Designing a nanobody against a Terriglobia antitoxin domain protein

The target is an antitoxin Xre/MbcA/ParS-like toxin-binding domain-containing protein from Terriglobia.

Target sequence: MATTPSNREFETIPPGRFITLSVRAGEVFANHQKALGWLQTPNPSLSGRTPLEATATEEGFQEADEVLTRIEFGVLG

Starting nanobody, numbered sequentially along the chain: QVQLVESGGGLVQAGASLRLSCAASGSTFTSGLEFRGWYRQAPGKQRELVAAIVLKSDIPNYADSVKGRFTISRDRAKNMVYLQMNSLKPEDTAVYYCNFTEVYGGRLSDSWGQGTQVTVSS

Predicted structure:
């Protein structure tokens, strides 16, 4: 696959917190099933909310994104 | 491929309510995470998310500017998505687009309706 088929409208349309977190999870886990599982599983770091539920607010989104950052960089490499 | 058709737009006065409908056909059997939603675009502005709902769980998400005034919902049997817009303001004036988004891994794809005009006069 040469490049991700970009939807050129997409580069100018912010997809919102829901979709942003979902795409980022897919990138971080590099495994779609793990990303889906994480997105839909209650998480103690999010006070028992799923990551998708957390995106209902900007604060919750930032909390969920921080969890992804820790996962991404907690694996040294 | 999903085809989307919006309806329900119009001209209303500030403070009024309006309900948008989106019919979808050509369903997908995907392993991706699926969203239905509404975006809007005012003249000279960037298209922005208004509301979205996760199809498997019906968890909604709203832009901060519409929280408490707009409600997204759906009828699973009819494959319809609705946007109830209450307490409309002139700044809600825009073309409203129905959207279907699929996320699979780090990839994202969209399908769009043709748009329906909502005009809110003061």
């Amino acid at each position: 696959m040469a490049t991700t088929p970009s939807n050129r409208e997409f580069e100018t349309i912010p997809p919102g917190r829901f979709i942003t977190l979902s795409v980022r999870a897919g990138e971080v886990f590099a495994n779609h099933q793990k990303a889906l599982g994480w997105l839909q599983t209650p998480n103690p770091s999010l006070s028992g909310r799923t990551p998708l539920e957390a995106t209902a607010t900007e604060e919750g989104f930032q909390e969920a994104d921080e969890v992804l950052t820790r996962i991404e960089f907690g694996v040294l490499g | 491929q999903v085809q989307l058709v919006e309806s329900g737009g119009g001209l209303v006065q500030a403070g009024a309510s309006l309900r948008l409908s989106c019919a979808a056909s050509g369903s997908t059997f995907t392993s991706g995470l699926e969203f239905r939603g509404w975006y809007r675009q005012a003249p000279g502005k960037q298209r922005e998310l208004v509301a979205a709902i996760v199809l498997k769980s019906d968890i909604p998400n709203y832009a901060d500017s519409v929280k408490g005034r707009f409600t997204i919902s759906r009828d699973r049997a009819k494959n319809m998505v609705y946007l109830q817009m209450n307490s409309l303001k002139p700044e809600d004036t825009a073309v409203y687009y129905c959207n279907f988004t699929e996320v699979y891994g780090g990839r994202l794809s969209d399908s769009w309706g043709q748009g329906t005009q909502v005009t809110v006069s003061s």

All structures and outcomes here are computer predictions, with no binding measurements behind them.

1. What does L33A/G105K/L108S do to the nanobody? It is expected to reduce affinity. In the starting design, Leu33 rests against the target's Leu36 and Leu52, Leu108 covers its Ile19 and Val23, and the Gly105 backbone hydrogen-bonds to its His32. The mutant cannot be placed reliably, perhaps because it gives up so much hydrophobic surface at once.

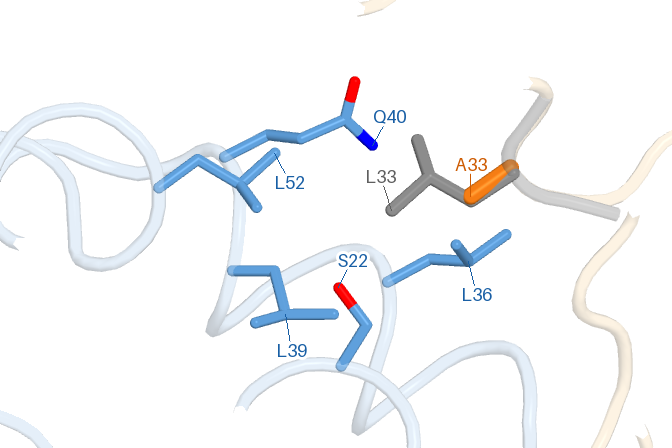
L33A overlaid on the earlier pose near Leu36 and Leu52, with the old side chain gray, the new one orange and target residues blue. Dashes in these pictures mark polar contacts in a single prediction; a bond that most other predictions lack is treated as absent in the text.

2. How does G32A/L108A fare? This pair is expected to enhance affinity and becomes the working design. Binder position 32 only grazes the target's His32, before and after. Ala108 gives up leucine's packing on the target's Ile19 and just brushes Val23, while binder Gln46 stops packing against target Thr12. These thinner contacts do not explain the gain.

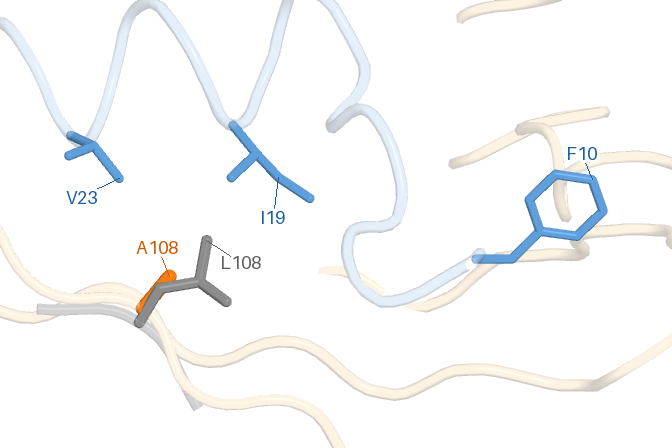
L108A with the target's Phe10, Ile19 and Val23.

3. What about L33F/N61Y/Y104D? It is expected to reduce affinity sharply, and no dependable pose emerges. In the working design, Leu33 meets the target's Leu36, Tyr104 lies against its His32, and Asn61 packs on its Phe18 while hydrogen-bonding to the Thr55 backbone. A bulky tyrosine may not fit asparagine's role, though any of the mutations could be responsible.

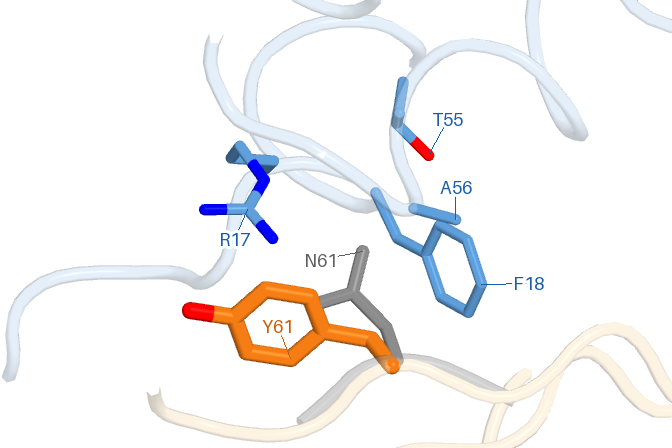
N61Y overlaid on the earlier pose, beside the target's Arg17, Phe18 and Thr55.

4. Where does L33A/V54Y/K56L lead? The mutant is expected to reduce affinity. Tyr54 keeps valine's contact with the target's Phe18 and also reaches Gln40 and Leu52, while Leu56, like lysine, hardly meets Gln40. Ala33, however, only skims the target's Leu36 and His32, and its looser fit may outweigh the tyrosine's extra reach.

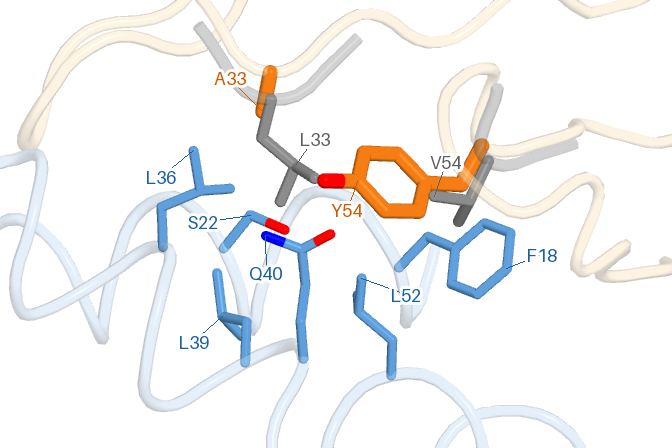
V54Y and L33A among the target's Phe18, Leu36, Gln40 and Leu52.

5. What happens with S31D/K56I/I59V? It is expected to enhance affinity, and all three mutations are carried forward. Ile56 packs against the target's Gln40, which lysine only grazed, and binder Val54 gains contact with target Leu52. Asp31 retains the backbone hydrogen bond to the target's His32, and Val59 stays on its Phe18 and Glu53. Closer packing by CDR2, the second binding loop, is a plausible cause.

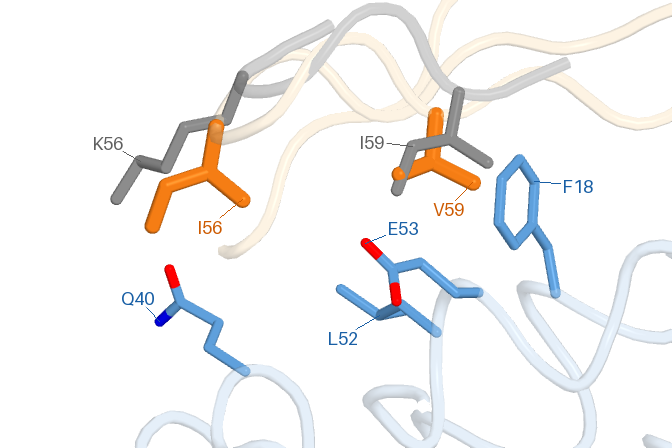
I59V and K56I with the target's Phe18, Gln40, Leu52 and Glu53.

6. How does the interface respond to L33Q/Y104G/G105E? A large reduction in affinity is expected, with no trustworthy pose. Polar glutamine replaces the leucine facing the target's Leu36, and the ring against its His32 disappears. Glutamate also restricts the backbone at binder position 105, which could disturb the hydrogen bond to that histidine.

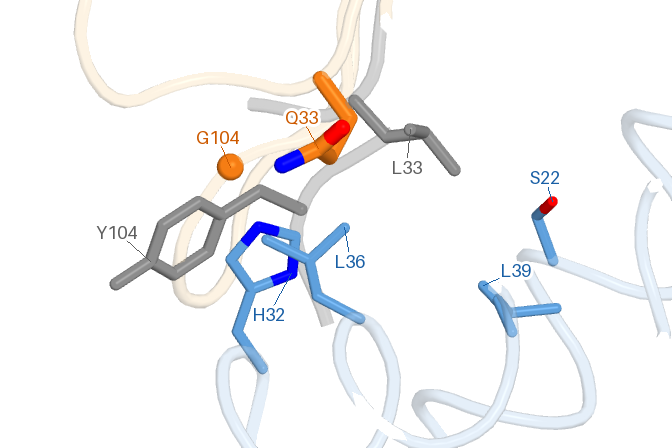
L33Q and Y104G overlaid on the earlier pose, near the target's His32 and Leu36.

7. And L33Y/D110E? This mutant is expected to reduce affinity greatly, and its placement is uncertain. Binder Asp110 has no stable contact with the target, and glutamate keeps its charge. Suspicion therefore falls on Tyr33, which brings a large ring and a hydroxyl to where leucine met the target's Leu36.

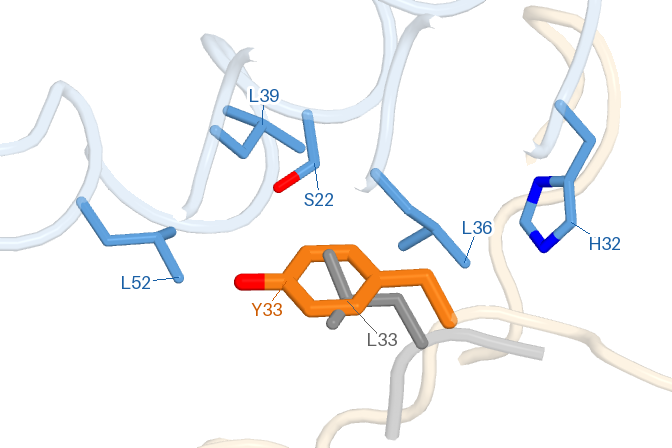
L33Y with the target's His32, Leu36, Leu39 and Leu52.

8. What comes of V103E/Y104M/D110G? It is expected to reduce affinity steeply, leaving no convincing pose. Val103 sits against the target's Ser22 and Val23, where a partly buried glutamate would probably be costly. Methionine also removes the aromatic ring beside the target's His32, and Gly110 may loosen the CDR3 loop.

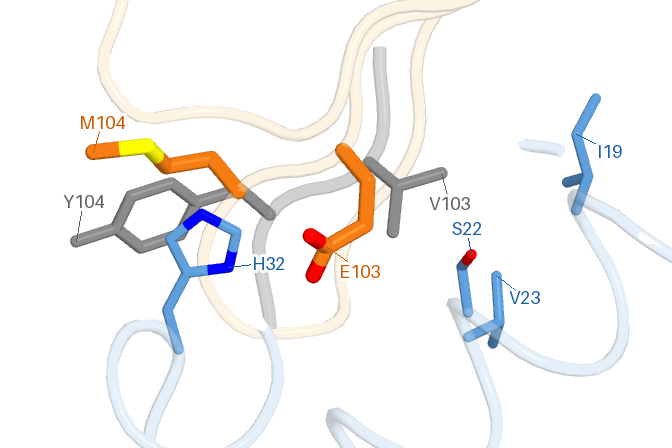
V103E and Y104M overlaid on the earlier pose, by the target's Ser22, Val23 and His32.

9. What is the effect of L33V/I56L? Affinity is expected to fall a long way, and the model finds no reliable arrangement. The original residues pack on the target's Leu36 and Gln40, respectively. Both replacements are hydrophobic too, which suggests that length and branching matter at one or both sites.

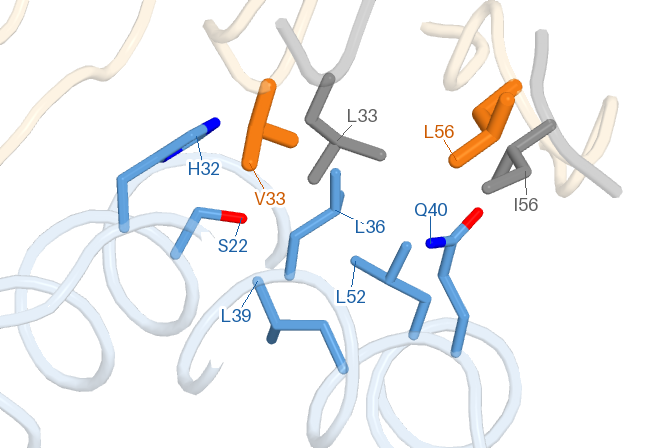
L33V and I56L near the target's Leu36, Gln40 and Leu52.

10. Does A32S/D110Y make a difference? It is expected to leave affinity about the same, so the working design stands. Ser32 grazes the target's His32 as alanine did, and Tyr110 makes new, faint contact with its Pro15 and Ile19. Meanwhile, binder Phe35 loses its packing on target Ser22, and binder Val54 and Val59 lose theirs on target Phe18.

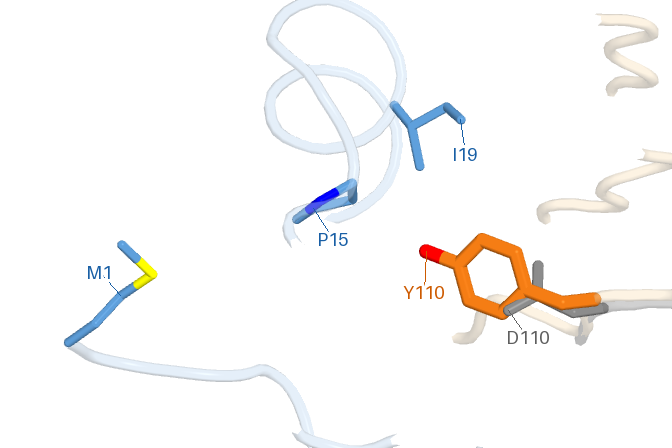
D110Y with the target's Met1, Pro15 and Ile19.

11. How does D31L/L33I compare? It is expected to reduce affinity. Leu31 preserves the backbone hydrogen bond to the target's His32, and Ile33 packs on that histidine as well as Leu36. The contacts offer no clear reason for the drop, though leucine may be too greasy for position 31, or isoleucine the wrong shape for 33.

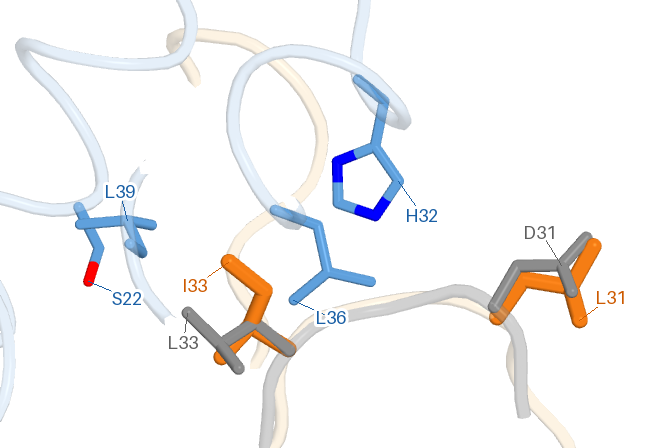
L33I and D31L beside the target's His32 and Leu36.

12. What does I56L/V59E/V103L bring? The mutant is expected to reduce affinity markedly and has no well-defined pose. Val59 packs on the target's Phe18 and Glu53, so a glutamate there may be repelled by the neighboring acid. Leu103 adds bulk against the target's Ser22 and Val23, and Leu56 reshapes the side chain facing its Gln40.

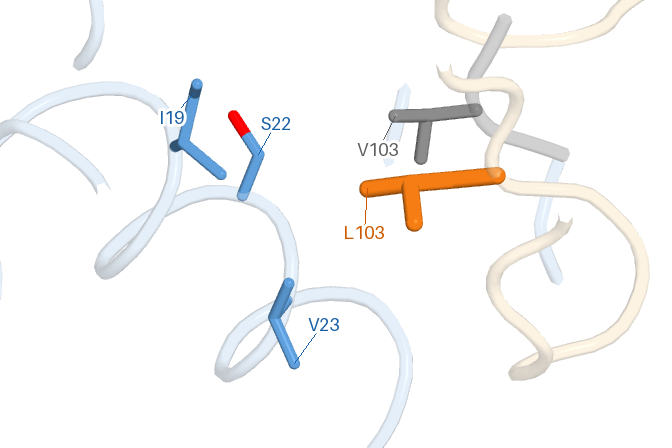
V103L with the target's Ile19, Ser22 and Val23.

13. What follows from L33F/A52I? It is expected to reduce affinity. Phe33 spreads beyond the target's Leu36 to Ser22, Leu39, Gln40 and Leu52, and Ile52 adds the target's Ile19 to alanine's contact with Phe18. Yet binder Val54 comes off target Phe18, and binder Val59 off target Glu53. The added bulk may be pushing CDR2 out of place.

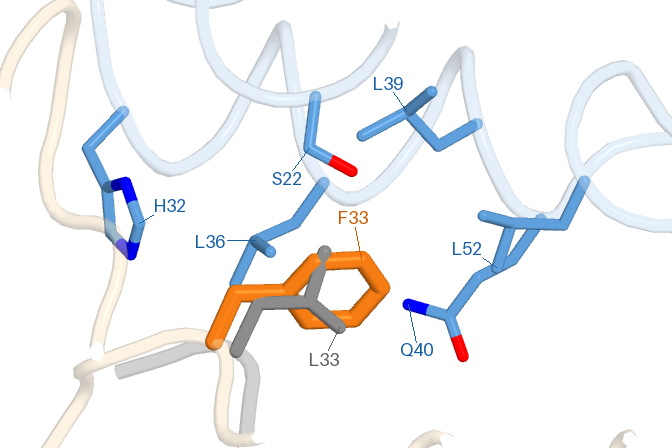
L33F amid the target's Ser22, Leu36, Leu39, Gln40 and Leu52.

14. How about I56S/A108G? A reduction in affinity is expected. Ser56 swaps packing on the target's Gln40 for a hydrogen bond, and Gly108 trades a light touch on its Val23 for a backbone bond with Glu9. Binder Lys67 loses its hydrogen bond to the target's Ala56 backbone. The new bonds may earn little because they compete with water.

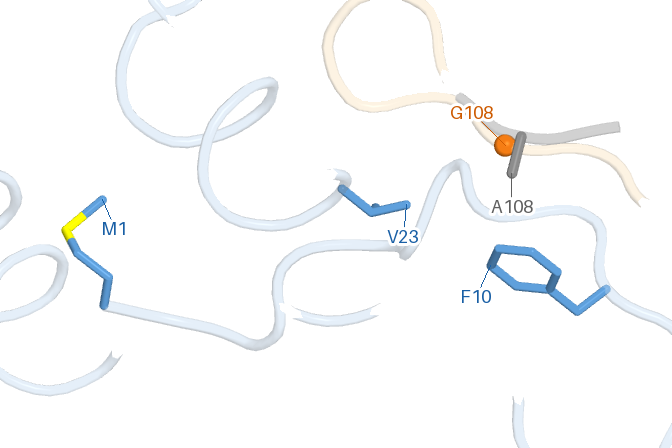
A108G with the target's Met1, Phe10 and Val23.

15. Where does I53T/V54I/D110S land? It is expected to reduce affinity. Thr53 still only brushes the target's Phe18, Ile54 keeps valine's packing on Phe18 and Leu52, and Ser110 newly skims the target's Asn7 and Phe10. Such similar contacts leave the decline unexplained.

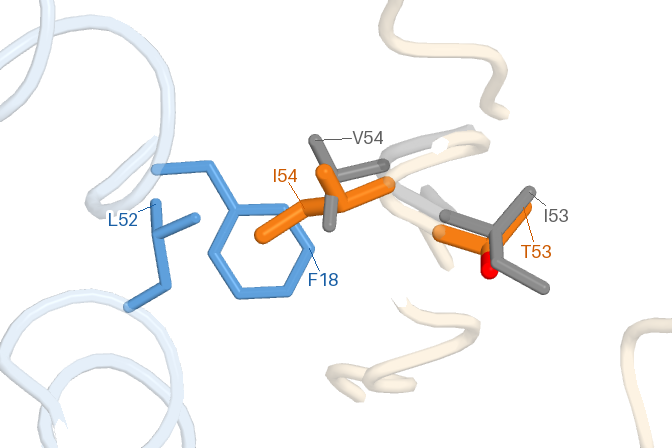
V54I and I53T by the target's Phe18 and Leu52.

16. What does G105F/A108L change? It is expected to reduce affinity severely. Leu108 restores packing on the target's Ile19 and Val23, while Phe105 lies against its Asn31 and His32 but loses glycine's backbone hydrogen bond. Since the starting design also has Leu108, the lost glycine may account for much of the drop.

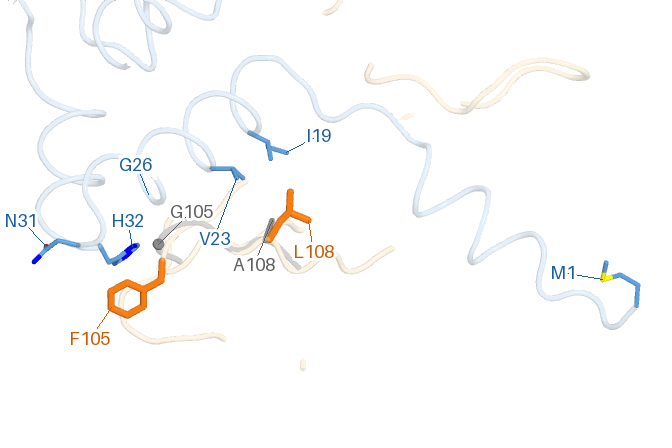
G105F and A108L near the target's Ile19, Val23, Asn31 and His32.

17. How does P60K/S109T perform? It is expected to enhance affinity and becomes the working design. Lys60, like proline, only grazes the target's Phe18 and Ala56, and position 109 still has no lasting target contact. Nearby, binder Val59 gains packing on target Leu52 and binder Asn61 a hydrogen bond to the target's Phe18 backbone, although binder Lys67 loses its bond to target Ala56. Removing the rigid proline may let CDR2 settle more snugly.

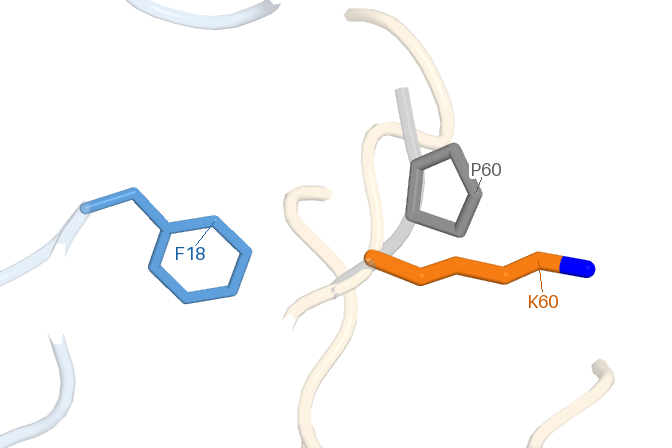
P60K beside the target's Phe18.

The best design overall carries S31D/G32A/K56I/I59V/P60K/L108A/S109T. It has a confidently modelled interface and is expected to enhance affinity greatly over the starting nanobody.

Final sequence: QVQLVESGGGLVQAGASLRLSCAASGSTFTDALEFRGWYRQAPGKQRELVAAIVLISDVKNYADSVKGRFTISRDRAKNMVYLQMNSLKPEDTAVYYCNFTEVYGGRATDSWGQGTQVTVSS

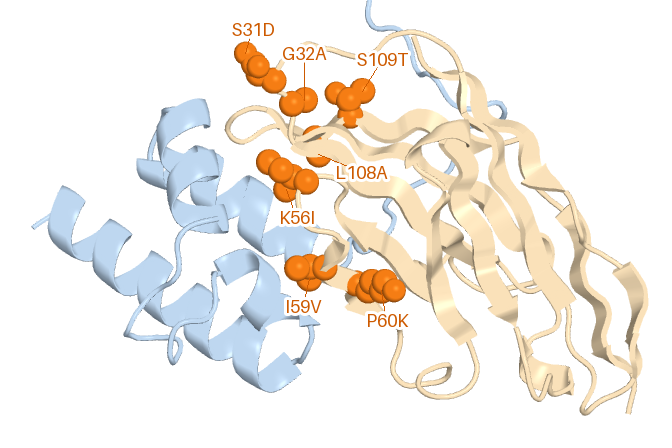
The final complex, with the target pale blue, the binder pale orange and the side chains that differ from the start as orange spheres.

So what does this target want? The predictions favor closely fitted hydrophobic side chains around its Phe18 and Ile19, supplied by the binder's Phe35, Ala52, Val54 and Val59, with Thr101 alongside. Binder Asn61 adds hydrogen bonds to target Thr55 and nearby backbone. The models also prefer Leu33 against the target's Leu36, Ile56 against its Gln40 and Val103 against its Ser22 and Val23.

The target's His32 is held by the binder's Tyr104 ring and the backbones of Asp31 and Gly105. In the framework, Tyr39, Arg47 and Trp112 gather around target Ile13, while Gln46 hydrogen-bonds to the target's Thr12 backbone. The top design also pairs a small alanine at binder position 108 with lysine in place of proline at 60.

Mutations always came in groups, so individual preferences are inferences. Still, the predictions disfavor every mutant that replaces Leu33, Tyr104 or Gly105, along with those putting acids at binder positions 59 or 103. They also caution against adding bulk just to touch more of the target, since wider contact repeatedly comes with lower predicted affinity.